Engineer: The target is the antitoxin Xre/MbcA/ParS-like toxin-binding domain-containing protein from Gammaproteobacteria: MAPENPSTVLAKATMRAAFALDINEMQLARILGVDEKCLGTEIDPASWLGQRAQKLIRIYQYLSARAGNDDAGVSQWMRTSNRRFGCSPRERLQKAEGLDEVMAYLESLL

The starting nanobody, numbered sequentially rather than by an antibody scheme, is: QLQLVESGGGLVQAGGSLRLSCTASGFTFFMGWFRQGPGKEREFVASIIEFVGSTYYADSVKGRFTISRDNAKNTLYLQMNSLKSEDTAVYYCATRLYSPTPGTLPSDMRYWGKGTRVTVSS

A model of the two together, with the target as the first chain:
């Protein structure tokens, strides 16, 4: 592969995280707060979209580390209703302030 | 904006072979081939998913068609062997950014090429 610029790296990392979190493109757009057509092969790390994408990647990294790199366990957690949210984390992420609320919950487990 | 350009279509006799190419303007994690025969709906042919490295084929083409990809060139290939008249169609390259499942419906695809015509004569 040719060397990649930071915007391409972020887009690929975001897609890998979404795949591992069992999130499709429509759900990803909702989580990131954009229309699906705004998702592409590059995401500017400094942009509002890029900052939200980085939060999603941090959520995945956090979950993966706690699950011992068990992607099946991570995806199962995403789909399972959680009392803290009153719904699944995947559903919570798609609603207002979901990235911040899920991240705050995960940080509270430290 | 992602652009897809197909090539390699043409006229071939039944039993012959043809290799289709699709060059993409950017990398995606899900790429596939679809086709539309005369008077028919667009149907799935084959796809490749990078995260798992898996290939998938419609039953009608299994064993005859091989999908492959050159990531350095952002180029998707479809090797078509043992062609039959029923393979006559416009072949489309299609993609989406990624897929957690092998999504085989045309409505699941986000970007489409303009197509390349394959005609199989008896």
């Amino acid at each position: 592969m040719a060397p990649e610029n930071p915007s391409t790296v972020l887009a690929k990392a975001t897609m890998r995280a979404a795949f591992a979190l069992d999130i499709n493109e429509m759900q990803l757009a909702r989580i990131l707060g954009v229309d699906e057509k705004c998702l592409g092969t590059e995401i500017d790390p400094a942009s509002w979209l890029g900052q939200r994408a980085q939060k999603l990647i941090r959520i995945y990294q956090y979950l993966s580390a706690r699950a011992g790199n068990d992607d099946a366990g991570v995806s199962q957690w995403m789909r399972t209703s959680n009392r803290r949210f009153g719904c699944s984390p995947r559903e919570r992420l798609q609603k207002a302030e979901g990235l911040d609320e899920v991240m705050a919950y995960l940080e509270s487990l430290l | 904006q992602l652009q897809l350009v197909e090539s390699g279509g043409g006229l071939v006799q039944a039993g012959g072979s043809l290799r289709l190419s699709c060059t993409a303007s950017g990398f995606t994690f899900f790429m596939g081939w679809f086709r539309q025969g005369p008077g028919k709906e667009r149907e799935f042919v084959a796809s490749i998913i990078e995260f798992v490295g898996s290939t998938y084929y419609a039953d009608s083409v299994k064993g005859r068609f091989t999908i492959s990809r050159d990531n350095a060139k952002n180029t998707l290939y479809l090797q078509m062997n043992s062609l039959k008249s029923e393979d006559t169609a416009v072949y489309y390259c299609a993609t989406r950014l990624y897929s957690p499942t092998p999504g085989t419906l045309p409505s699941d695809m986000r970007y489409w090429g303009k197509g390349t015509r394959v005609t199989v004569s008896s």

Analyst: All the structures and outcomes here are computed predictions, unverified by measurement.

Engineer: Will the target be bound less tightly after Y98F in the binder?

Analyst: Yes, less tightly, according to the prediction. The mutation removes the tyrosine hydroxyl and keeps the ring. Neither the start nor the mutant can be placed reliably on the target, so contacts cannot explain the decline. The start remains the running best.

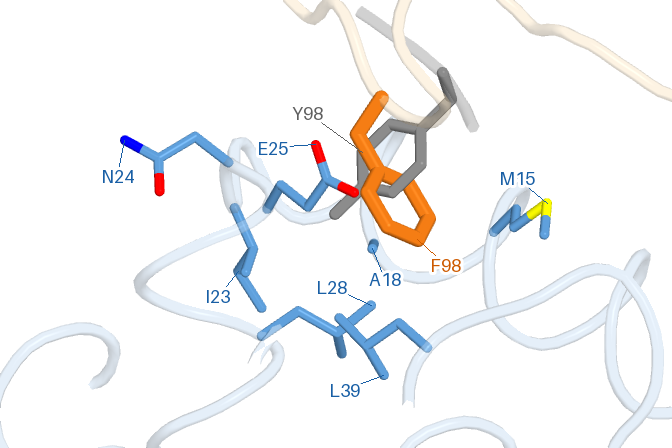
Binder mutation Y98F, with the old side chain gray, the new one orange, and target residues including M15, A18 and E25 blue. In every panel, a dashed line is a polar contact in that particular model; the discussion ignores those that don't recur across predictions.

Engineer: How does Y98S/R110Y alter the way the binder recognises the target?

Analyst: Predicted recognition worsens. The binder trades a ring for a small polar group at 98, and a positive charge for a ring at 110. Its placement is still uncertain, and the effects of the two mutations cannot be separated. Neither is kept.

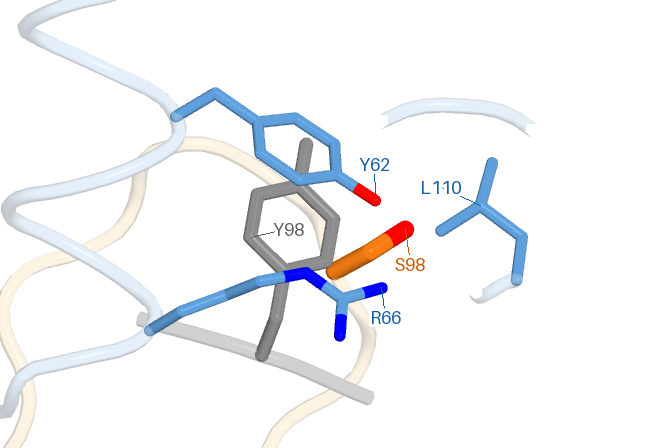
Y98S, with the old binder laid onto the new pose and target Y62, R66 and L110 drawn.

Engineer: Is the binder improved by F29A?

Analyst: It appears not; modelled binding worsens. Alanine cuts an aromatic side chain back to a methyl group, but without a trustworthy complex for either version, there is no telling what that ring touches. We stay with the start.

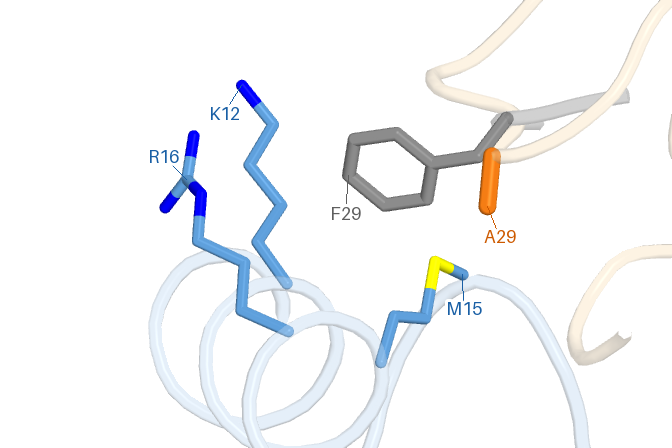
F29A, shown with target K12, M15 and R16.

Engineer: Does R110L loosen the binder's hold?

Analyst: Yes, it is expected to. Leucine is hydrophobic and cannot make arginine's salt bridges or side-chain hydrogen bonds. Whether that is the cause is unclear, since neither version settles convincingly on the target. The binder keeps R110.

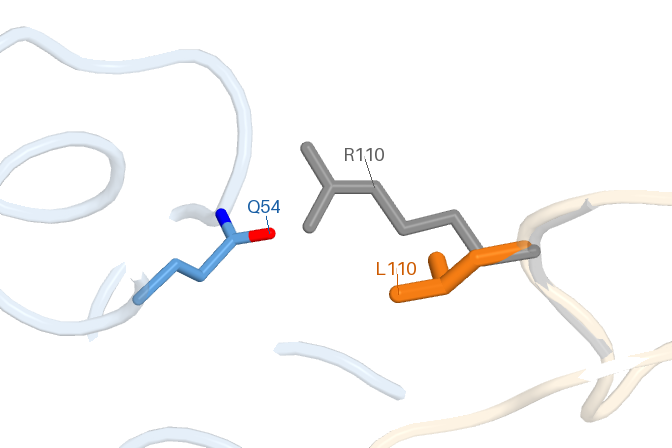
R110L, with the old binder laid onto the new pose and target Q54 drawn.

Engineer: What does P100R do to recognition?

Analyst: Recognition is predicted to improve. Where the proline version has no dependable placement, the mutant takes up a defined one. Binder R100 forms a salt bridge with target D22, hydrogen bonds to the backbone of target F19, and lies against target F19, D22, I23 and N24. A long, positive side chain reaching an acidic loop residue plausibly anchors the binder, and removing proline may also free its backbone. P100R becomes the running best.

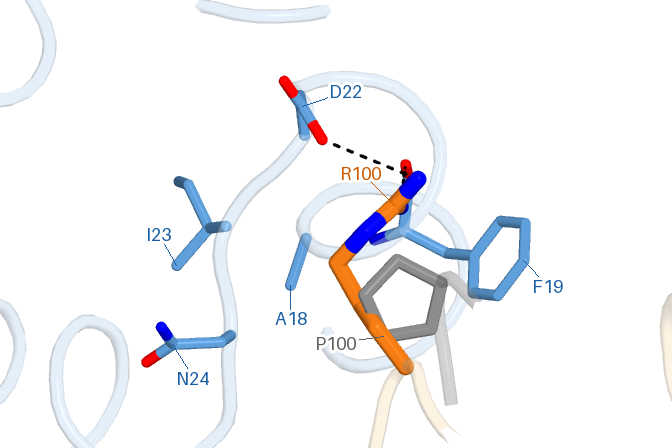
P100R, shown with target A18, F19, D22, I23 and N24.

Engineer: With P100R in place, is the binder improved by Y98F?

Analyst: It appears so in the model. Binder Y98 rests against target M15, A18, F19, N24, E25 and L28, and hydrogen bonds to the target backbone at A18, F19 and I23. Phenylalanine gives up those bonds and the F19 contact, retains the other packing, and bonds through its own backbone to target E25.

The neighbours adjust too. Binder L97 gains contact with target M15 and a backbone hydrogen bond to target E25, while binder F29 shifts from target F19 to K12. Binder S99 loses its bond to target E25, and binder R100 leaves target I23. Perhaps the loop seats better with no hydroxyl to accommodate. The same mutation hurts the starting design, so its value depends on the surrounding sequence. The running best is now Y98F/P100R.

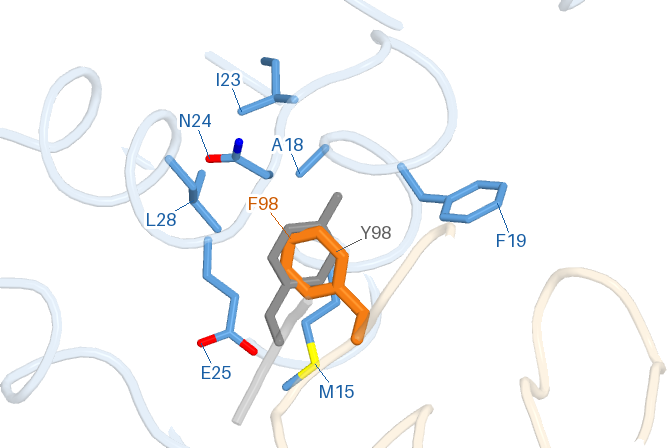
Y98F, shown with target residues including M15, A18, F19, E25 and L28.

Engineer: Will the target be held less tightly after F27D?

Analyst: Yes, far less tightly, by prediction. Binder F27 leans on target K12, and with aspartate there the complex is no longer well defined. An acid near a lysine may look attractive, but lysine also has a long hydrocarbon stem, and the ring probably makes use of that. F27 stays.

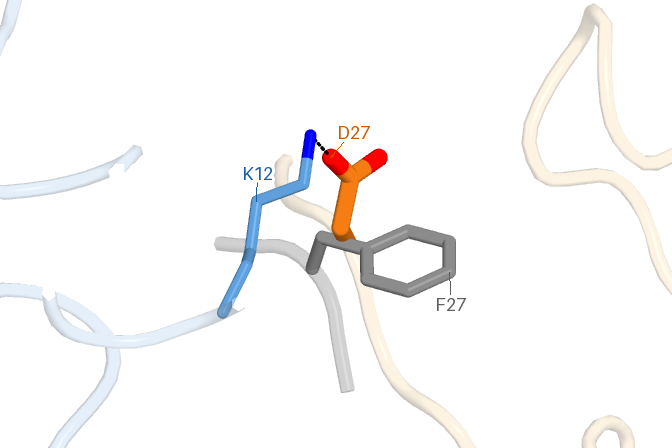
F27D, shown with target K12.

Engineer: How does recognition respond to R100S?

Analyst: It worsens sharply in the model. Serine is uncharged and much shorter, so it cannot reproduce arginine's salt bridge to target D22 and is unlikely to reach the backbone of target F19. The mutant has no reliable placement, which fits the idea of binder R100 as an anchor. The running best is unchanged.

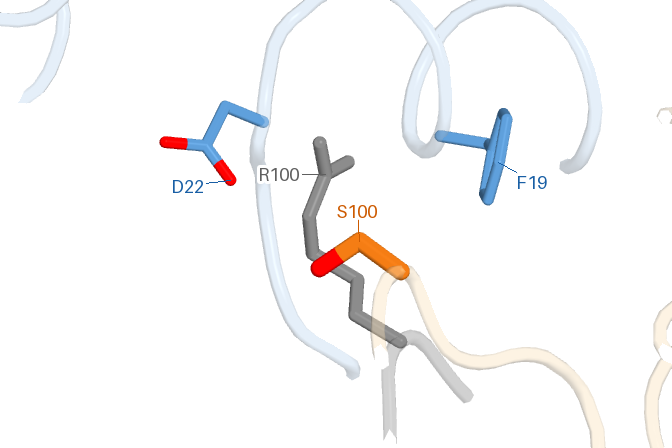
R100S, shown with target F19 and D22.

Engineer: Does G26A make a better binder?

Analyst: It appears not; predicted binding is about the same. Binder G26 only grazes target T41, whereas alanine sits against it, and binder I49 and V52 pick up contact with target F19. There seems to be room for a methyl group, but added contact need not bring a benefit. G26A is not carried forward.

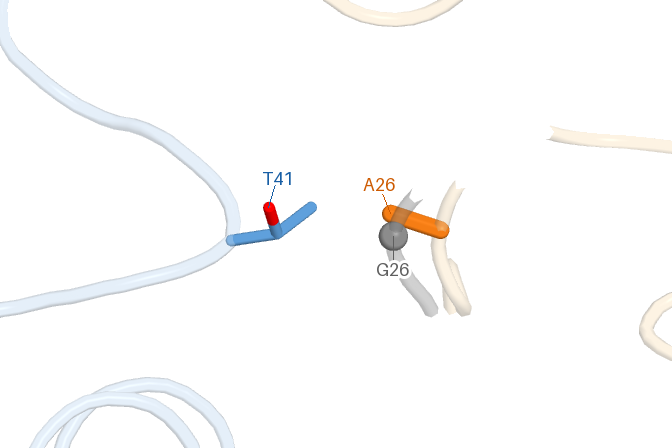
G26A, shown with target T41.

Engineer: Will F27W weaken binding?

Analyst: Yes, computed binding is much weaker. Tryptophan keeps phenylalanine's contact with target K12, extends to target A11, M15 and T41, and hydrogen bonds to the T41 backbone. Binder V52 also meets target F19. However, target E25 loses its packing with binder R96 and its bond to the backbone of binder F98. The larger ring may nudge the binder out of its preferred seat, though the contacts alone do not explain so large a drop. We keep F27.

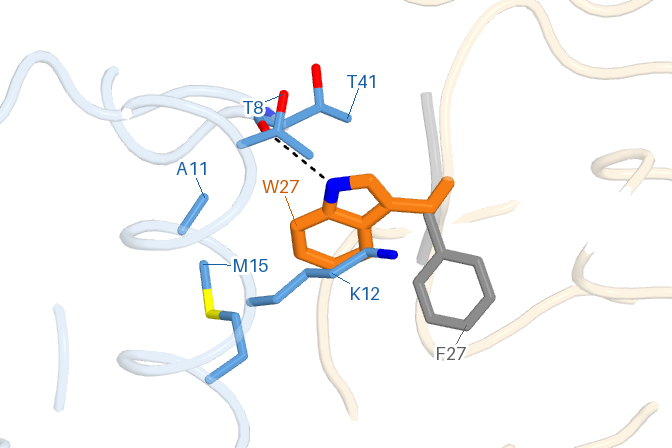
F27W, shown with target T8, A11, K12, M15 and T41.

Engineer: How does F98R change recognition of the target?

Analyst: Predicted recognition becomes far worse. Binder F98 lies among target M15, A18, N24, E25 and L28, and with arginine the binder no longer finds a convincing position. Despite the nearby glutamate, much of this patch is nonpolar, so it probably suits a ring better than a charge that must shed water to enter. F98 is retained.

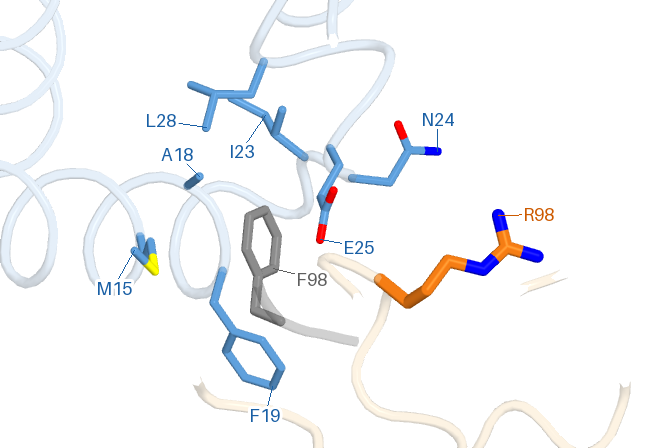
F98R laid onto the earlier design's pose, with target residues including M15, A18, E25 and L28.

Engineer: Is the running best, Y98F/P100R, improved by F29A?

Analyst: It appears so, and the predicted gain is large. Binder F29 presses on target K12, M15 and R16, while alanine just brushes M15. In exchange, binder F27 reaches target M15, and binder I49 and V52 meet target F19. The bulky ring may have been keeping its neighbours from settling against this helix.

The backbone bond from binder F98 to target E25 disappears, so it seems dispensable. Like Y98F, this mutation is unfavourable in the start and favourable here. The running best becomes F29A/Y98F/P100R.

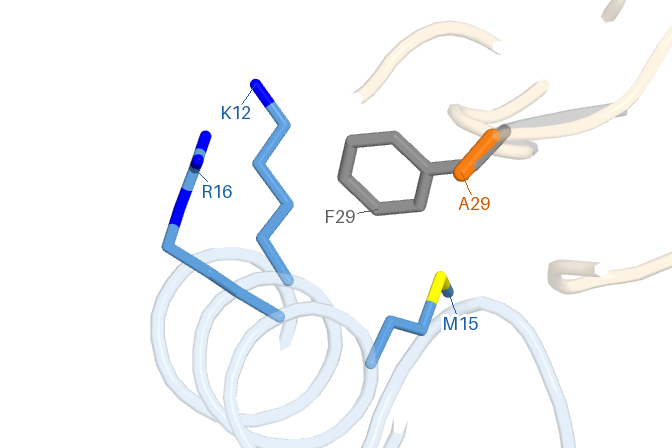
F29A, with K12, M15 and R16 of the target drawn.

Engineer: Will the target be bound less tightly after R100M?

Analyst: Yes, the prediction is for much looser binding. Methionine still touches target F19 and D22, but lacks arginine's salt bridge and its hydrogen bond to the target backbone. Binder I49 and F98 also lose the contact they have with target F19 in the running best, and the salt bridge from binder R96 to target E36 breaks. Length alone seems insufficient without the charged, hydrogen-bonding tip. R100 stays.

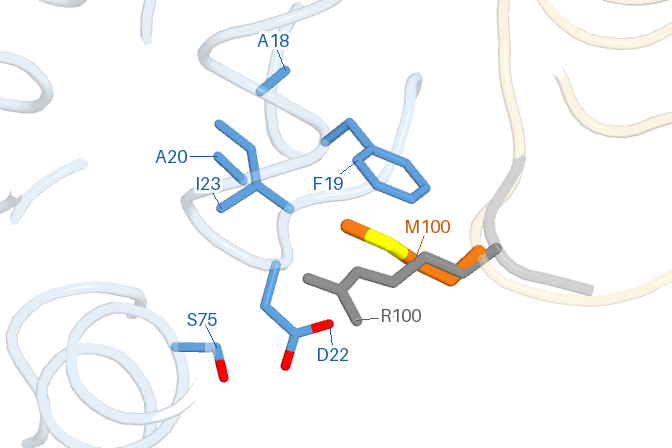
R100M, shown with target residues including F19, A20, D22 and I23.

Engineer: How does G26V/F51E affect recognition?

Analyst: Modelled recognition worsens greatly. Beforehand, binder G26 skims target T41, and binder F51 covers target M15, R16 and F19. Afterwards the binder's placement is uncertain. Glutamate may spoil the nonpolar packing even with target R16 nearby, or the branched valine may crowd its loop. Neither mutation appears alone, so the blame cannot be assigned, and both are dropped.

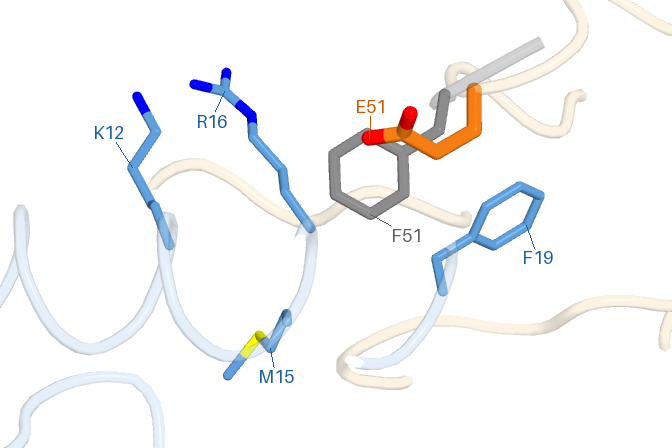
F51E, shown with target K12, M15, R16 and F19.

Engineer: Now that F29A is present, does R100S improve the binder?

Analyst: It appears not; predicted binding is again far worse. Serine makes only glancing contact with target F19, losing the bond to its backbone and the salt bridge to target D22. Binder R96 also parts from target E36, and binder F98 from target F19. As with methionine, the losses spread, suggesting that arginine helps position the whole loop. It remains in the running best.

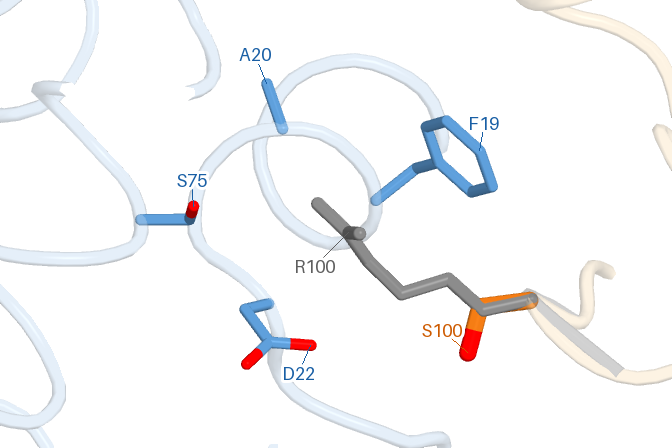
R100S, shown with target F19, A20, D22 and S75.

Engineer: Does L97P weaken the hold on the target?

Analyst: Yes, severely, in the prediction. Binder L97 nestles against target M15, E25, L39 and G40, and its backbone hydrogen bonds to E25. The mutant yields no dependable complex. Proline has no backbone amide hydrogen to donate and restricts the loop's shape, either of which could add to the loss of leucine's packing. L97 is kept.

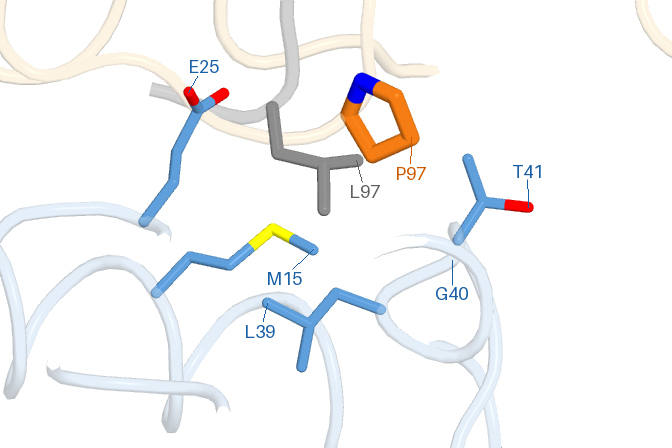
L97P, shown with target M15, E25, L39, G40 and T41.

Engineer: And how does L97H alter recognition?

Analyst: It too is expected to make recognition far worse, and the binder's position is again unresolved. Histidine retains the backbone amide that proline lacks, so that group alone is not enough. Together, these mutants suggest that leucine's shape and nonpolar surface matter beside target M15 and L39. The running best stands.

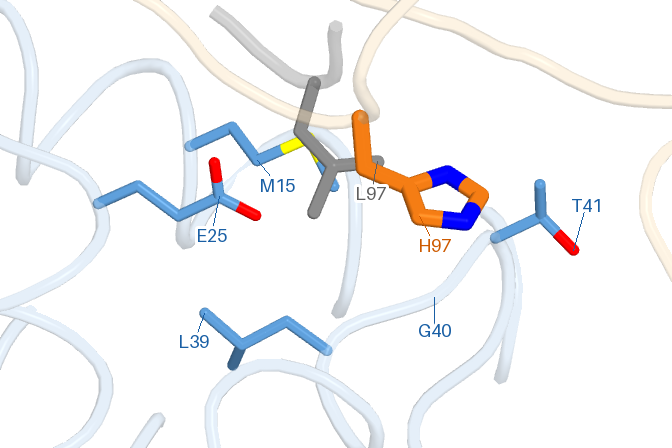
L97H, shown with target M15, E25, L39, G40 and T41.

Engineer: Is the binder improved by F30Y/S54K?

Analyst: It appears so; predicted binding improves. Neither binder position is in consistent contact with the target, before or after. Elsewhere, binder F98 gains contact with target I23, and binder R96 stops packing against target E25, although they still form a salt bridge. The effect may be indirect, through loop shape or overall charge, but the contacts do not explain it, and neither mutation can be credited alone. Both are carried forward.

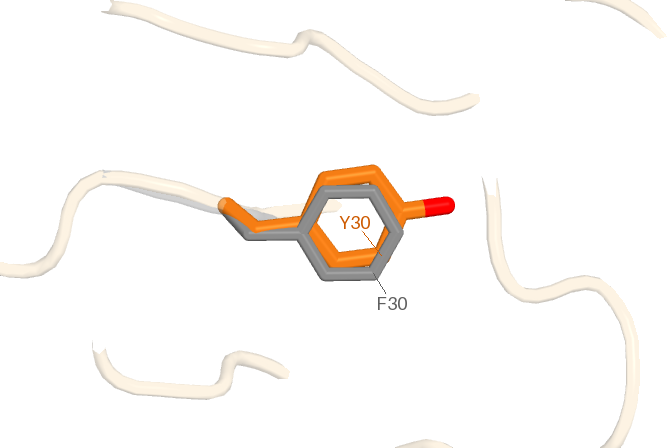
F30Y, with no target residue close enough to be drawn.

Engineer: Which design is best overall?

Analyst: F29A/F30Y/S54K/Y98F/P100R, which has a confidently modelled interface and is predicted to bind far better than the start. Its sequence is: QLQLVESGGGLVQAGGSLRLSCTASGFTAYMGWFRQGPGKEREFVASIIEFVGKTYYADSVKGRFTISRDNAKNTLYLQMNSLKSEDTAVYYCATRLFSRTPGTLPSDMRYWGKGTRVTVSS

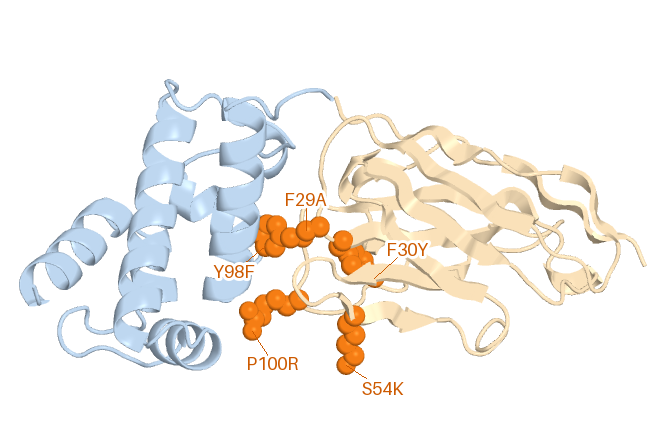
The whole final complex, with the target pale blue, the binder pale orange and the side chains that differ from the start as orange spheres.

Engineer: What does this target want from a binder?

Analyst: The predictions favour nonpolar side chains around the target helix bearing M15 and F19. Binder F98 lies across those residues and reaches target I23 and L28, while binder L97 spans target M15 and the loop at L39 and G40. Binder F27 covers target K12 and M15, and binder I49, F51 and V52 gather on target F19.

They also favour positive partners for the target's acidic residues. The clearest case is binder R100, which pairs with target D22 and bonds to the F19 backbone, despite the like charge of target R79 nearby. Binder R96 pairs with target E25 and E36, and binder R110 pairs with target E25 and bonds to the target backbone at K37 and L39.

With R100 in place, the binder does better with phenylalanine than tyrosine at 98, and with both present, a small alanine is preferred at 29. Adding Y30 and K54 together helps further. The predictions argue against serine or methionine at 100, proline or histidine at 97, arginine at 98, aspartate or tryptophan at 27, and G26V/F51E as a pair. Above all, they discourage trading a well-fitted nonpolar side chain for a charge merely because an opposite charge is near, or for a larger ring merely because it touches more of the target.